Designing a nanobody against a putative quinol monooxygenase

How can a binder settle against a surface where positive and negative charges sit side by side, with nonpolar groups scattered between them? That is the problem posed by this site, formed by helices and strands of a putative quinol monooxygenase from Actinomycetes. The binder is a nanobody, whose three variable loops are called CDR1, CDR2 and CDR3. Every complex here is a model, and every binding outcome is a prediction drawn from it.

Target sequence: MFALVVRFDLHDLAAATEFDRIVSALVTKIAANERGTLVYATHPVEGDPLARIFYEVYESRTALDVHEAQPWTREFLDNRDKYVRDVRVEFLSDGPAKGLPA

Starting nanobody: EVQLVESGGGLVQAGGSLRLSCAASGFTVSSNAMTWYRQAPGKEREWVAAIIRSGSTYYADSVKGRFTISRDNSKNTVYLQMNSLKPEDTAVYYCNVLLRVNRRERRLYWGQGTQVTVSS

Backbone model:
């Protein structure tokens, strides 16, 4: 498995509204089409209206490559800077877990 | 410096064929997802095809069966073979790569494009 956490800091509340709309559409496409994307969970951060955290789990590095090549992913990435002021990615090693495949 | 240079565009009759090339420098095509896009006048840019590190390929429904993306790693070049061309395929075609610029960031890089015109 290949896991990461992404923190987005958005420009302002108007950008956050548009970001959430775009992300809702993105998650719908991922859910319908990406069999190798095991988890794609998106979260507002309590107490920080301009922050979002995504938790992503892919079955392999190849599955992440597939996700990154899709038209909905590329459209999101191409338009990201309109809404996102800063992004931070943390790649994760395996640890004890409940709810993830072995 | 990252550069993507598209070539091979031109005027072709409907039903004809063209092969586009994307010569890359500043990164290795075989280590990255490479994508073709197109943009017709007055329209939004449309994703067309992708080839990933493993060599697996993906296509938009509108071109599936007619277009083939490939690469030549010795020339650091990506190709788009376009067969059975239709007037609807008329667009500027762009090559694109998603590169990791540091541990925390990936960026999209675009070429300047090559014009394809399909006459009826």
């Amino acid at each position: 498995m290949f896991a990461l956490v992404v923190r987005f800091d958005l420009h302002d509340l108007a950008a956050a509204t548009e970001f959430d709309r775009i992300v809702s559409a993105l998650v719908t496409k991922i859910a319908a089409n990406e069999r190798g994307t095991l988890v794609y969970a998106t979260h507002p951060v309590e107490g920080d209206p301009l922050a979002r955290i995504f938790y992503e789990v892919y079955e392999s590095r190849t599955a992440l490559d597939v996700h990154e090549a899709q038209p909905w992913t590329r459209e999101f990435l191409d338009n990201r800077d309109k809404y996102v002021r800063d992004v931070r990615v943390e790649f994760l090693s395996d640890g004890p877990a409940k709810g993830l495949p072995a | 410096e990252v550069q993507l240079v598209e070539s091979g565009g031109g005027l072709v009759q409907a039903g004809g064929s063209l092969r586009l090339s994307c010569a890359a420098s500043g990164f290795t095509v075989s280590s990255n997802a490479m994508t073709w896009y197109r943009q017709a006048p007055g329209k939004e840019r449309e994703w067309v095809a992708a080839i990933i590190r493993s060599g697996s390929t993906y296509y938009a429904d509108s071109v599936k069966g007619r277009f083939t993306i490939s690469r030549d790693n010795s020339k650091n070049t990506v190709y788009l073979q376009m067969n059975s061309l239709k007037p609807e395929d008329t667009a500027v075609y762009y090559c694109n790569v998603l590169l990791r610029v540091n541990r925390r960031e990936r960026r999209l890089y675009w070429g300047q494009g090559t014009q394809v015109t399909v006459s009826s």

Residues are numbered sequentially along each chain, not by an antibody scheme. Each variant is made from the baseline, the best design so far, and compared with it.

Problem: What happens when I52L in CDR2 is combined with R107M in CDR3?

Solution: The pair is expected to hurt greatly, and the baseline stays. Binder Ile52 rests against target Asp65, and binder Arg107 forms a salt bridge with target Asp81. The variant has no reliable docked arrangement, so neither mutation can be singled out.

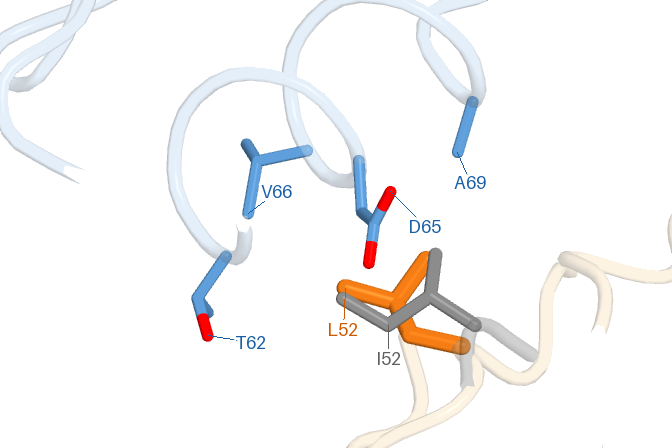
I52L beside target Thr62, Asp65, Val66 and Ala69, with the old side chain gray, the new one orange and target residues blue. Only one of the repeated predictions is pictured each time, with dashes for its possible hydrogen bonds; the text goes by what most predictions agree on, which may be fewer bonds.

Problem: How does R107K fare by itself?

Solution: The calculation is about indifferent, so Arg107 remains. Lysine makes no steady contact, giving up the salt bridge to target Asp81 but also escaping the like charge of target Arg80. The two effects may cancel.

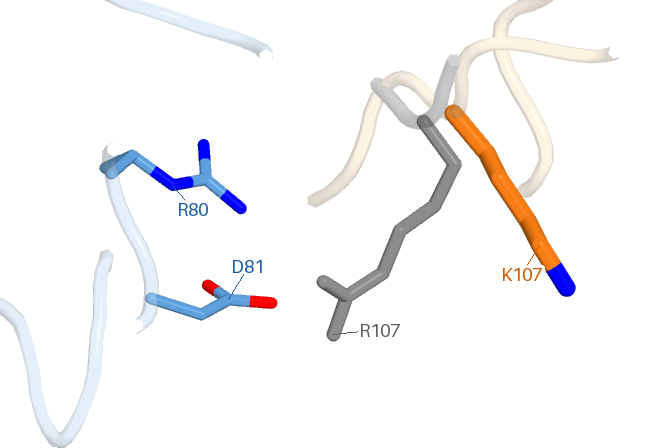
R107K with target Arg80 and Asp81.

Problem: What follows from A50L in CDR2 together with R100L in CDR3?

Solution: This variant is a far poorer predicted binder and is set aside. Binder Ala50 only grazes target Ala69, while binder Arg100 lies against target Phe91, near the positive Arg61. Crowding at 50 or loss of arginine's fit at 100 could be responsible, but the model offers no dependable placement to decide between them.

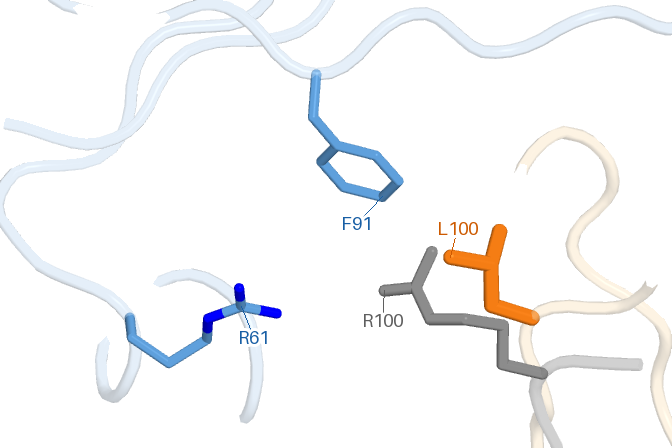
R100L with target Arg61 and Phe91.

Problem: What does L108Y do in CDR3?

Solution: It is strongly disfavored by the calculation, and Leu108 stays. That leucine nestles against target Arg74, Leu77 and Asp78. With tyrosine the complex becomes uncertain, perhaps because a long, rigid ring does not fit there.

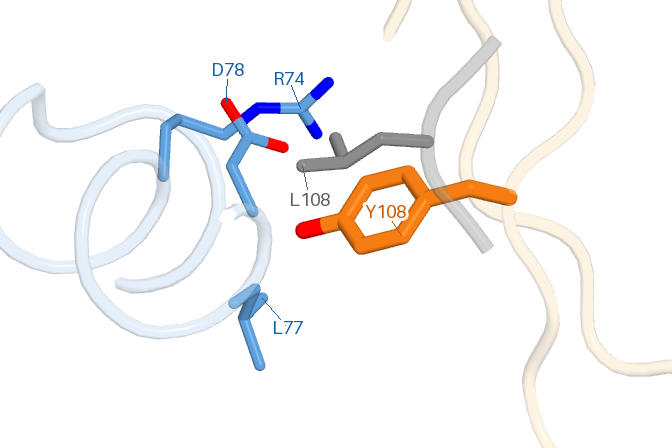
L108Y with target Arg74, Leu77 and Asp78.

Problem: What comes of reversing a CDR2 charge with R53D?

Solution: The variant is much less likely to bind, by the model, and is dropped. Binder Arg53 sits near target Arg61, so an acid might seem a natural partner. Yet target Asp65 is also close and may repel it, though no trustworthy arrangement emerges to confirm this.

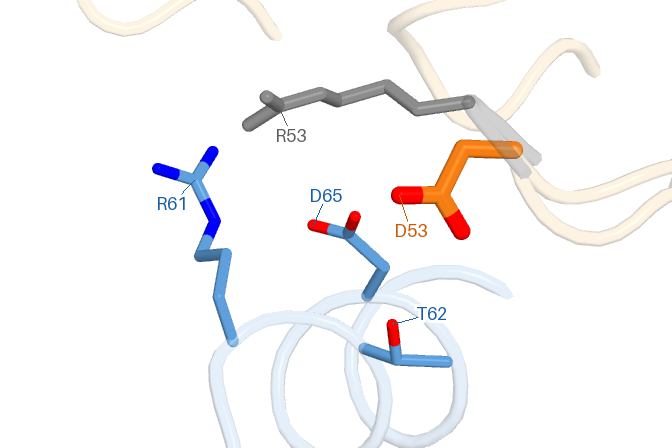
R53D with target Arg61, Thr62 and Asp65.

Problem: How does the CDR3 mutation R104H compare with the baseline?

Solution: It is computed to be favorable and is carried forward. Binder Arg104 presses against target Arg88, positive against positive. Histidine, usually neutral, keeps that contact and hydrogen-bonds to Arg88 and the backbone of target Val89, while the two main chains also pair there. Binder Arg53 gains contact with target Asp65 too. Relief of repulsion and a closer fit to the strand plausibly explain the gain.

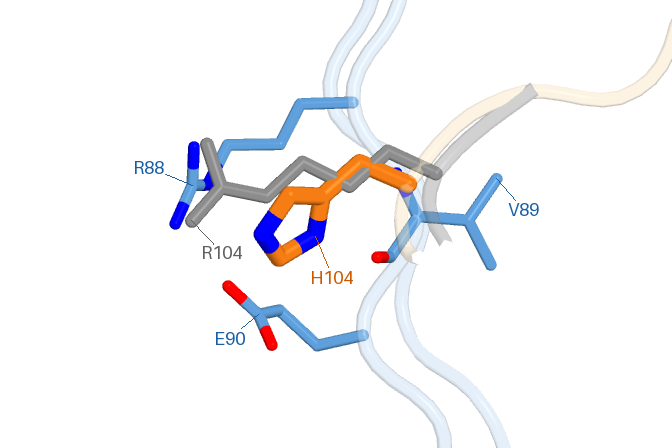
R104H with target Arg88, Val89 and Glu90.

Problem: What is the effect of L98E in CDR3?

Solution: It is expected to hurt badly, so the baseline holds. Binder Leu98 lies against target Glu68 and Leu77. The model cannot place the variant with confidence; a negative charge between an acid and a nonpolar side chain is probably costly.

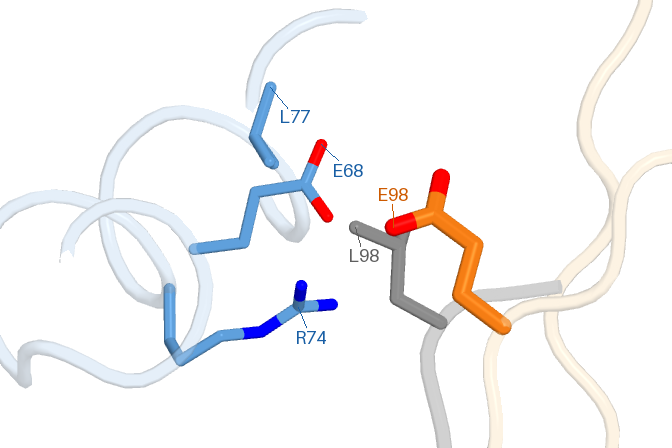
L98E with target Glu68, Arg74 and Leu77.

Problem: And L98A, at the same position?

Solution: Predicted binding is about unchanged, and Leu98 is kept. Alanine leaves target Glu68 and Leu77 and merely brushes Arg74. Binder Arg106 gains packing against Glu68, while binder Arg53 and His104 lose some contacts. Removing bulk here seems easier to tolerate than adding a negative charge.

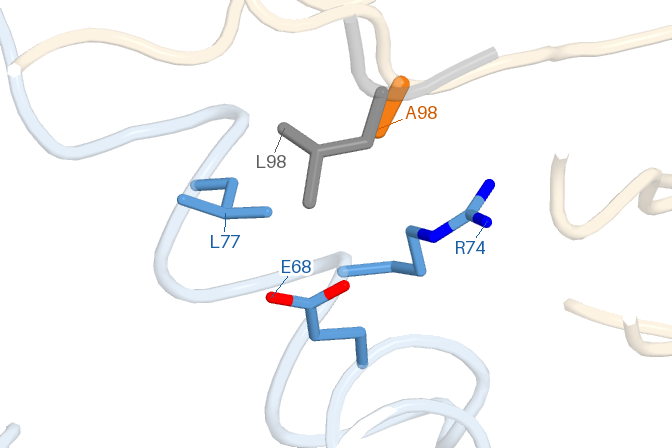
L98A with target Glu68, Arg74 and Leu77.

Problem: What do R103P and L108V do together in CDR3?

Solution: They come out roughly even in the calculation and are not adopted. Proline removes a positive charge near target Arg88 and skims Val89 and Phe91. Valine hardly reaches target Leu77 and Asp78, and binder Trp110 loses its hydrogen bond to Asp78. Both mutations may be mild, or one may offset the other.

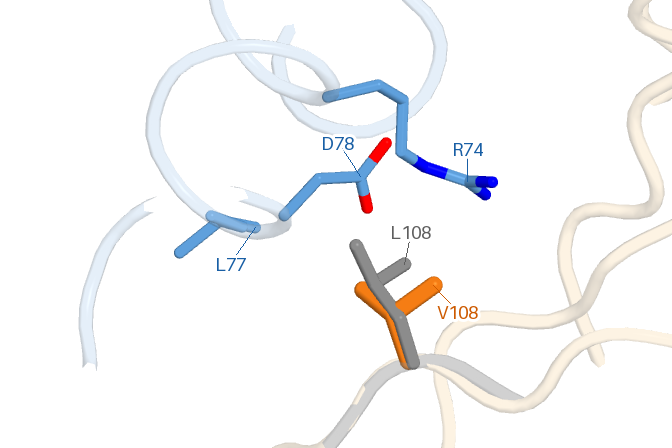
L108V with target Arg74, Leu77 and Asp78.

Problem: How does A33V in CDR1 fare alongside R53H in CDR2?

Solution: The variant is a better predicted binder and becomes the baseline. Ala33 offers a backbone hydrogen bond to target Arg74, whereas valine's branched side chain fits against target Asp65, Glu68 and Ala69. His53 trades arginine's salt bridge with Asp65 for hydrogen bonds to target Thr62 and Asp65, and touches Arg61 without the like charge. Nearby, binder Ser31 gains a backbone hydrogen bond to Arg61, and binder Ala50 meets Ala69. This variant alone cannot divide the credit.

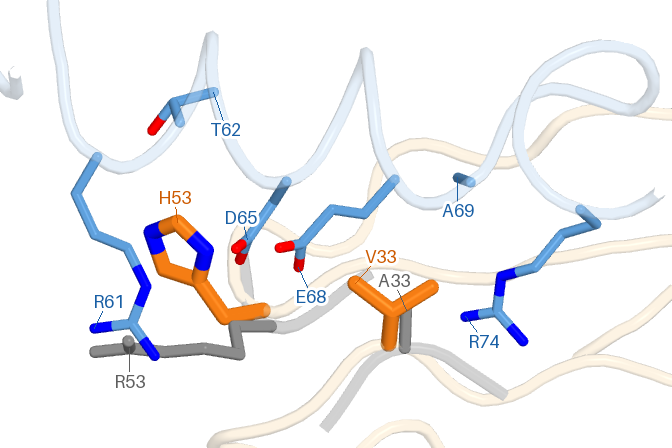
R53H and A33V with target Arg61, Thr62, Asp65, Glu68, Ala69 and Arg74.

Problem: What does S31N change in CDR1?

Solution: It is computed to be about neutral, and Ser31 stays. The hydrogen bond to target Arg61 comes from the binder's backbone, which asparagine supplies equally well. Binder His53 loses its hydrogen bonds to target Thr62 and Asp65 at no evident cost.

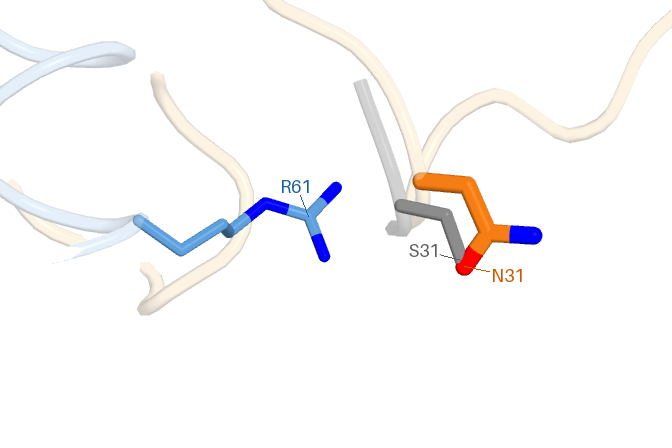
S31N with target Arg61.

Problem: How does the model treat L98F?

Solution: The mutation is expected to help and joins the baseline. Phenylalanine meets the same target residues as leucine, Glu68 and Leu77, and binder Tyr58 gains contact with target Ala69. The broad, uncharged ring may fill the space more fully, although the contacts alone do not establish this.

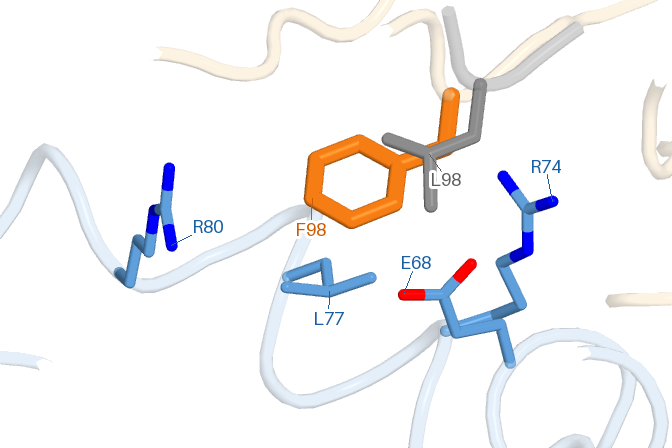
L98F with target Glu68, Arg74, Leu77 and Arg80.

Problem: What happens on restoring alanine with V33A?

Solution: The reversal is heavily disfavored by the calculation, so Val33 remains. Valine sits snugly against target Asp65, Glu68 and Ala69, with a backbone hydrogen bond to Arg74, while alanine makes only glancing contact. Binder Ala50 and Tyr58 also lose Ala69, and binder Trp110 loses target Asp78. This isolates valine's contribution and suggests that it steadies the surrounding interface.

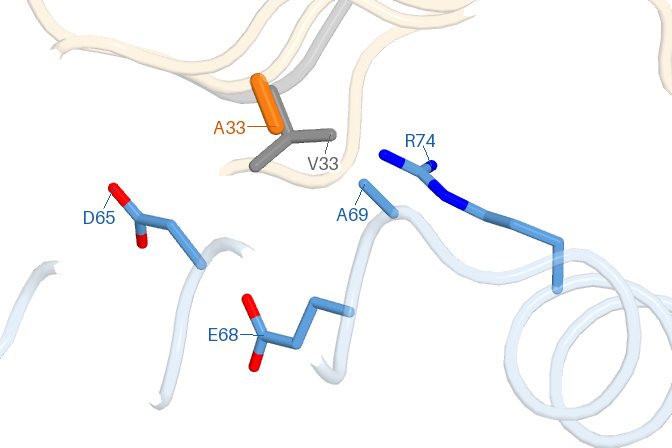
V33A with target Asp65, Glu68, Ala69 and Arg74.

Problem: What results from pairing V33T with H104V?

Solution: The variant is far less likely to bind, by the model, and is discarded. Threonine puts a hydroxyl into Val33's close-fitting spot. Valine at 104 cannot make the side-chain hydrogen bonds that His104 now forms with target Arg88, Val89 and Glu90. No credible complex results, and either mutation could be the cause.

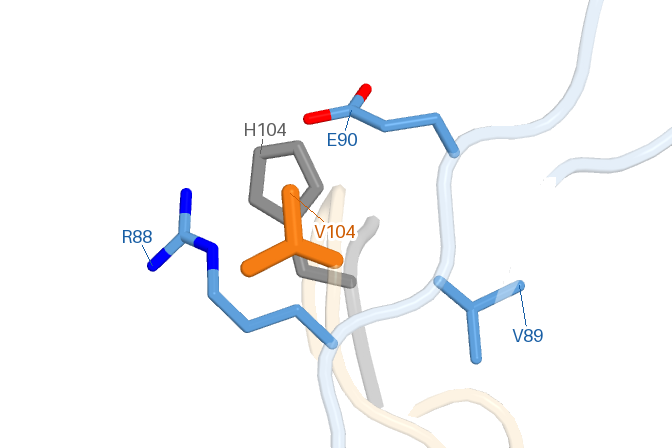
H104V with target Arg88, Val89 and Glu90.

Problem: How does H104T fare alone?

Solution: It is a comparable predicted binder, and His104 is retained. Threonine loses histidine's side-chain hydrogen bonds but still leans on target Arg88 and pairs its backbone with Val89. Binder Arg103 gains a salt bridge to target Glu90, which may compensate. Histidine itself appears not to be essential.

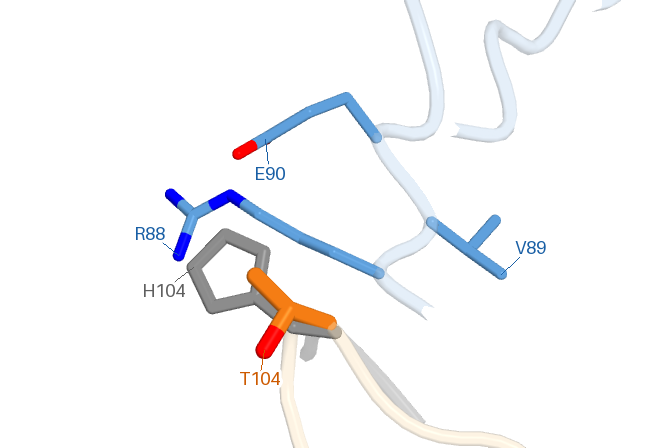
H104T with target Arg88, Val89 and Glu90.

Problem: What do H53R and R103P do in combination?

Solution: They are expected neither to help nor to hurt appreciably, and the baseline stands. Arg53 exchanges histidine's hydrogen bonds for a salt bridge with target Asp65, again close to the positive Arg61. Proline, like Arg103, scarcely meets target Val89 and Phe91. Elsewhere, binder Arg45 gains a salt bridge to target Asp78, while binder Ser31 and Tyr58 lose contacts. Position 53 seems to accept either residue, though the second mutation leaves some doubt.

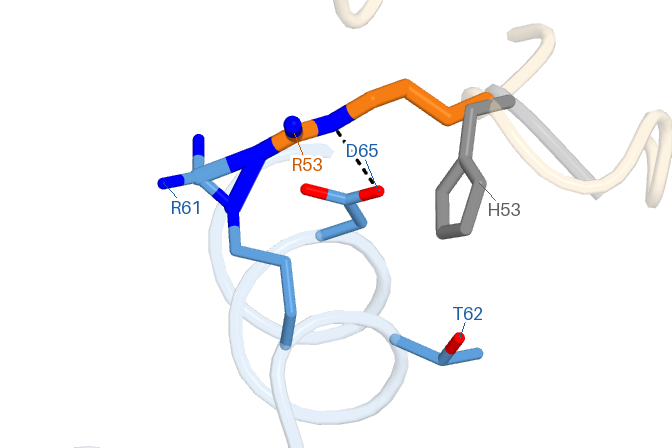
H53R with target Arg61, Thr62 and Asp65.

The best design carries A33V, R53H, L98F and R104H. It is a far better predicted binder than the start, and its interface is modelled with moderate confidence.

Final nanobody: EVQLVESGGGLVQAGGSLRLSCAASGFTVSSNVMTWYRQAPGKEREWVAAIIHSGSTYYADSVKGRFTISRDNSKNTVYLQMNSLKPEDTAVYYCNVFLRVNRHERRLYWGQGTQVTVSS

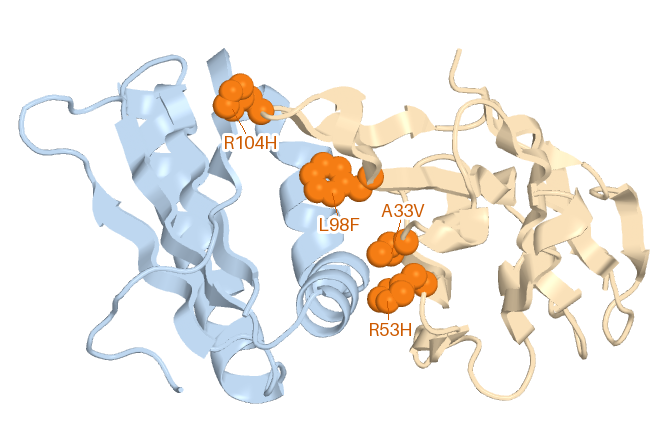
The whole final complex, with the target pale blue, the binder pale orange and side chains that differ from the start as orange spheres.

What does this target want? The predictions favor nonpolar side chains fitted against its helices: valine at binder position 33 against target Asp65, Glu68 and Ala69, and phenylalanine at 98 against target Glu68 and Leu77. Along the strand at target Arg88 and Val89, they favor a neutral polar residue at 104, histidine or threonine. Position 53 appears to suit histidine or arginine, either able to engage target Asp65.

Around these, the modelled interface retains binder Trp47, Ile52, Tyr58, Leu108 and Trp110 on the helices, Asn96 hydrogen-bonded to target Arg74, Arg100 against target Phe91, and Arg106 paired with target Glu68, though most of these are not tested singly. The predictions disfavor acids at 53 and 98, tyrosine at 108, alanine at 33 and arginine at 104. On a surface of such mixed charge, they favor side chains that suit all their neighbors over those that match just one nearby charge.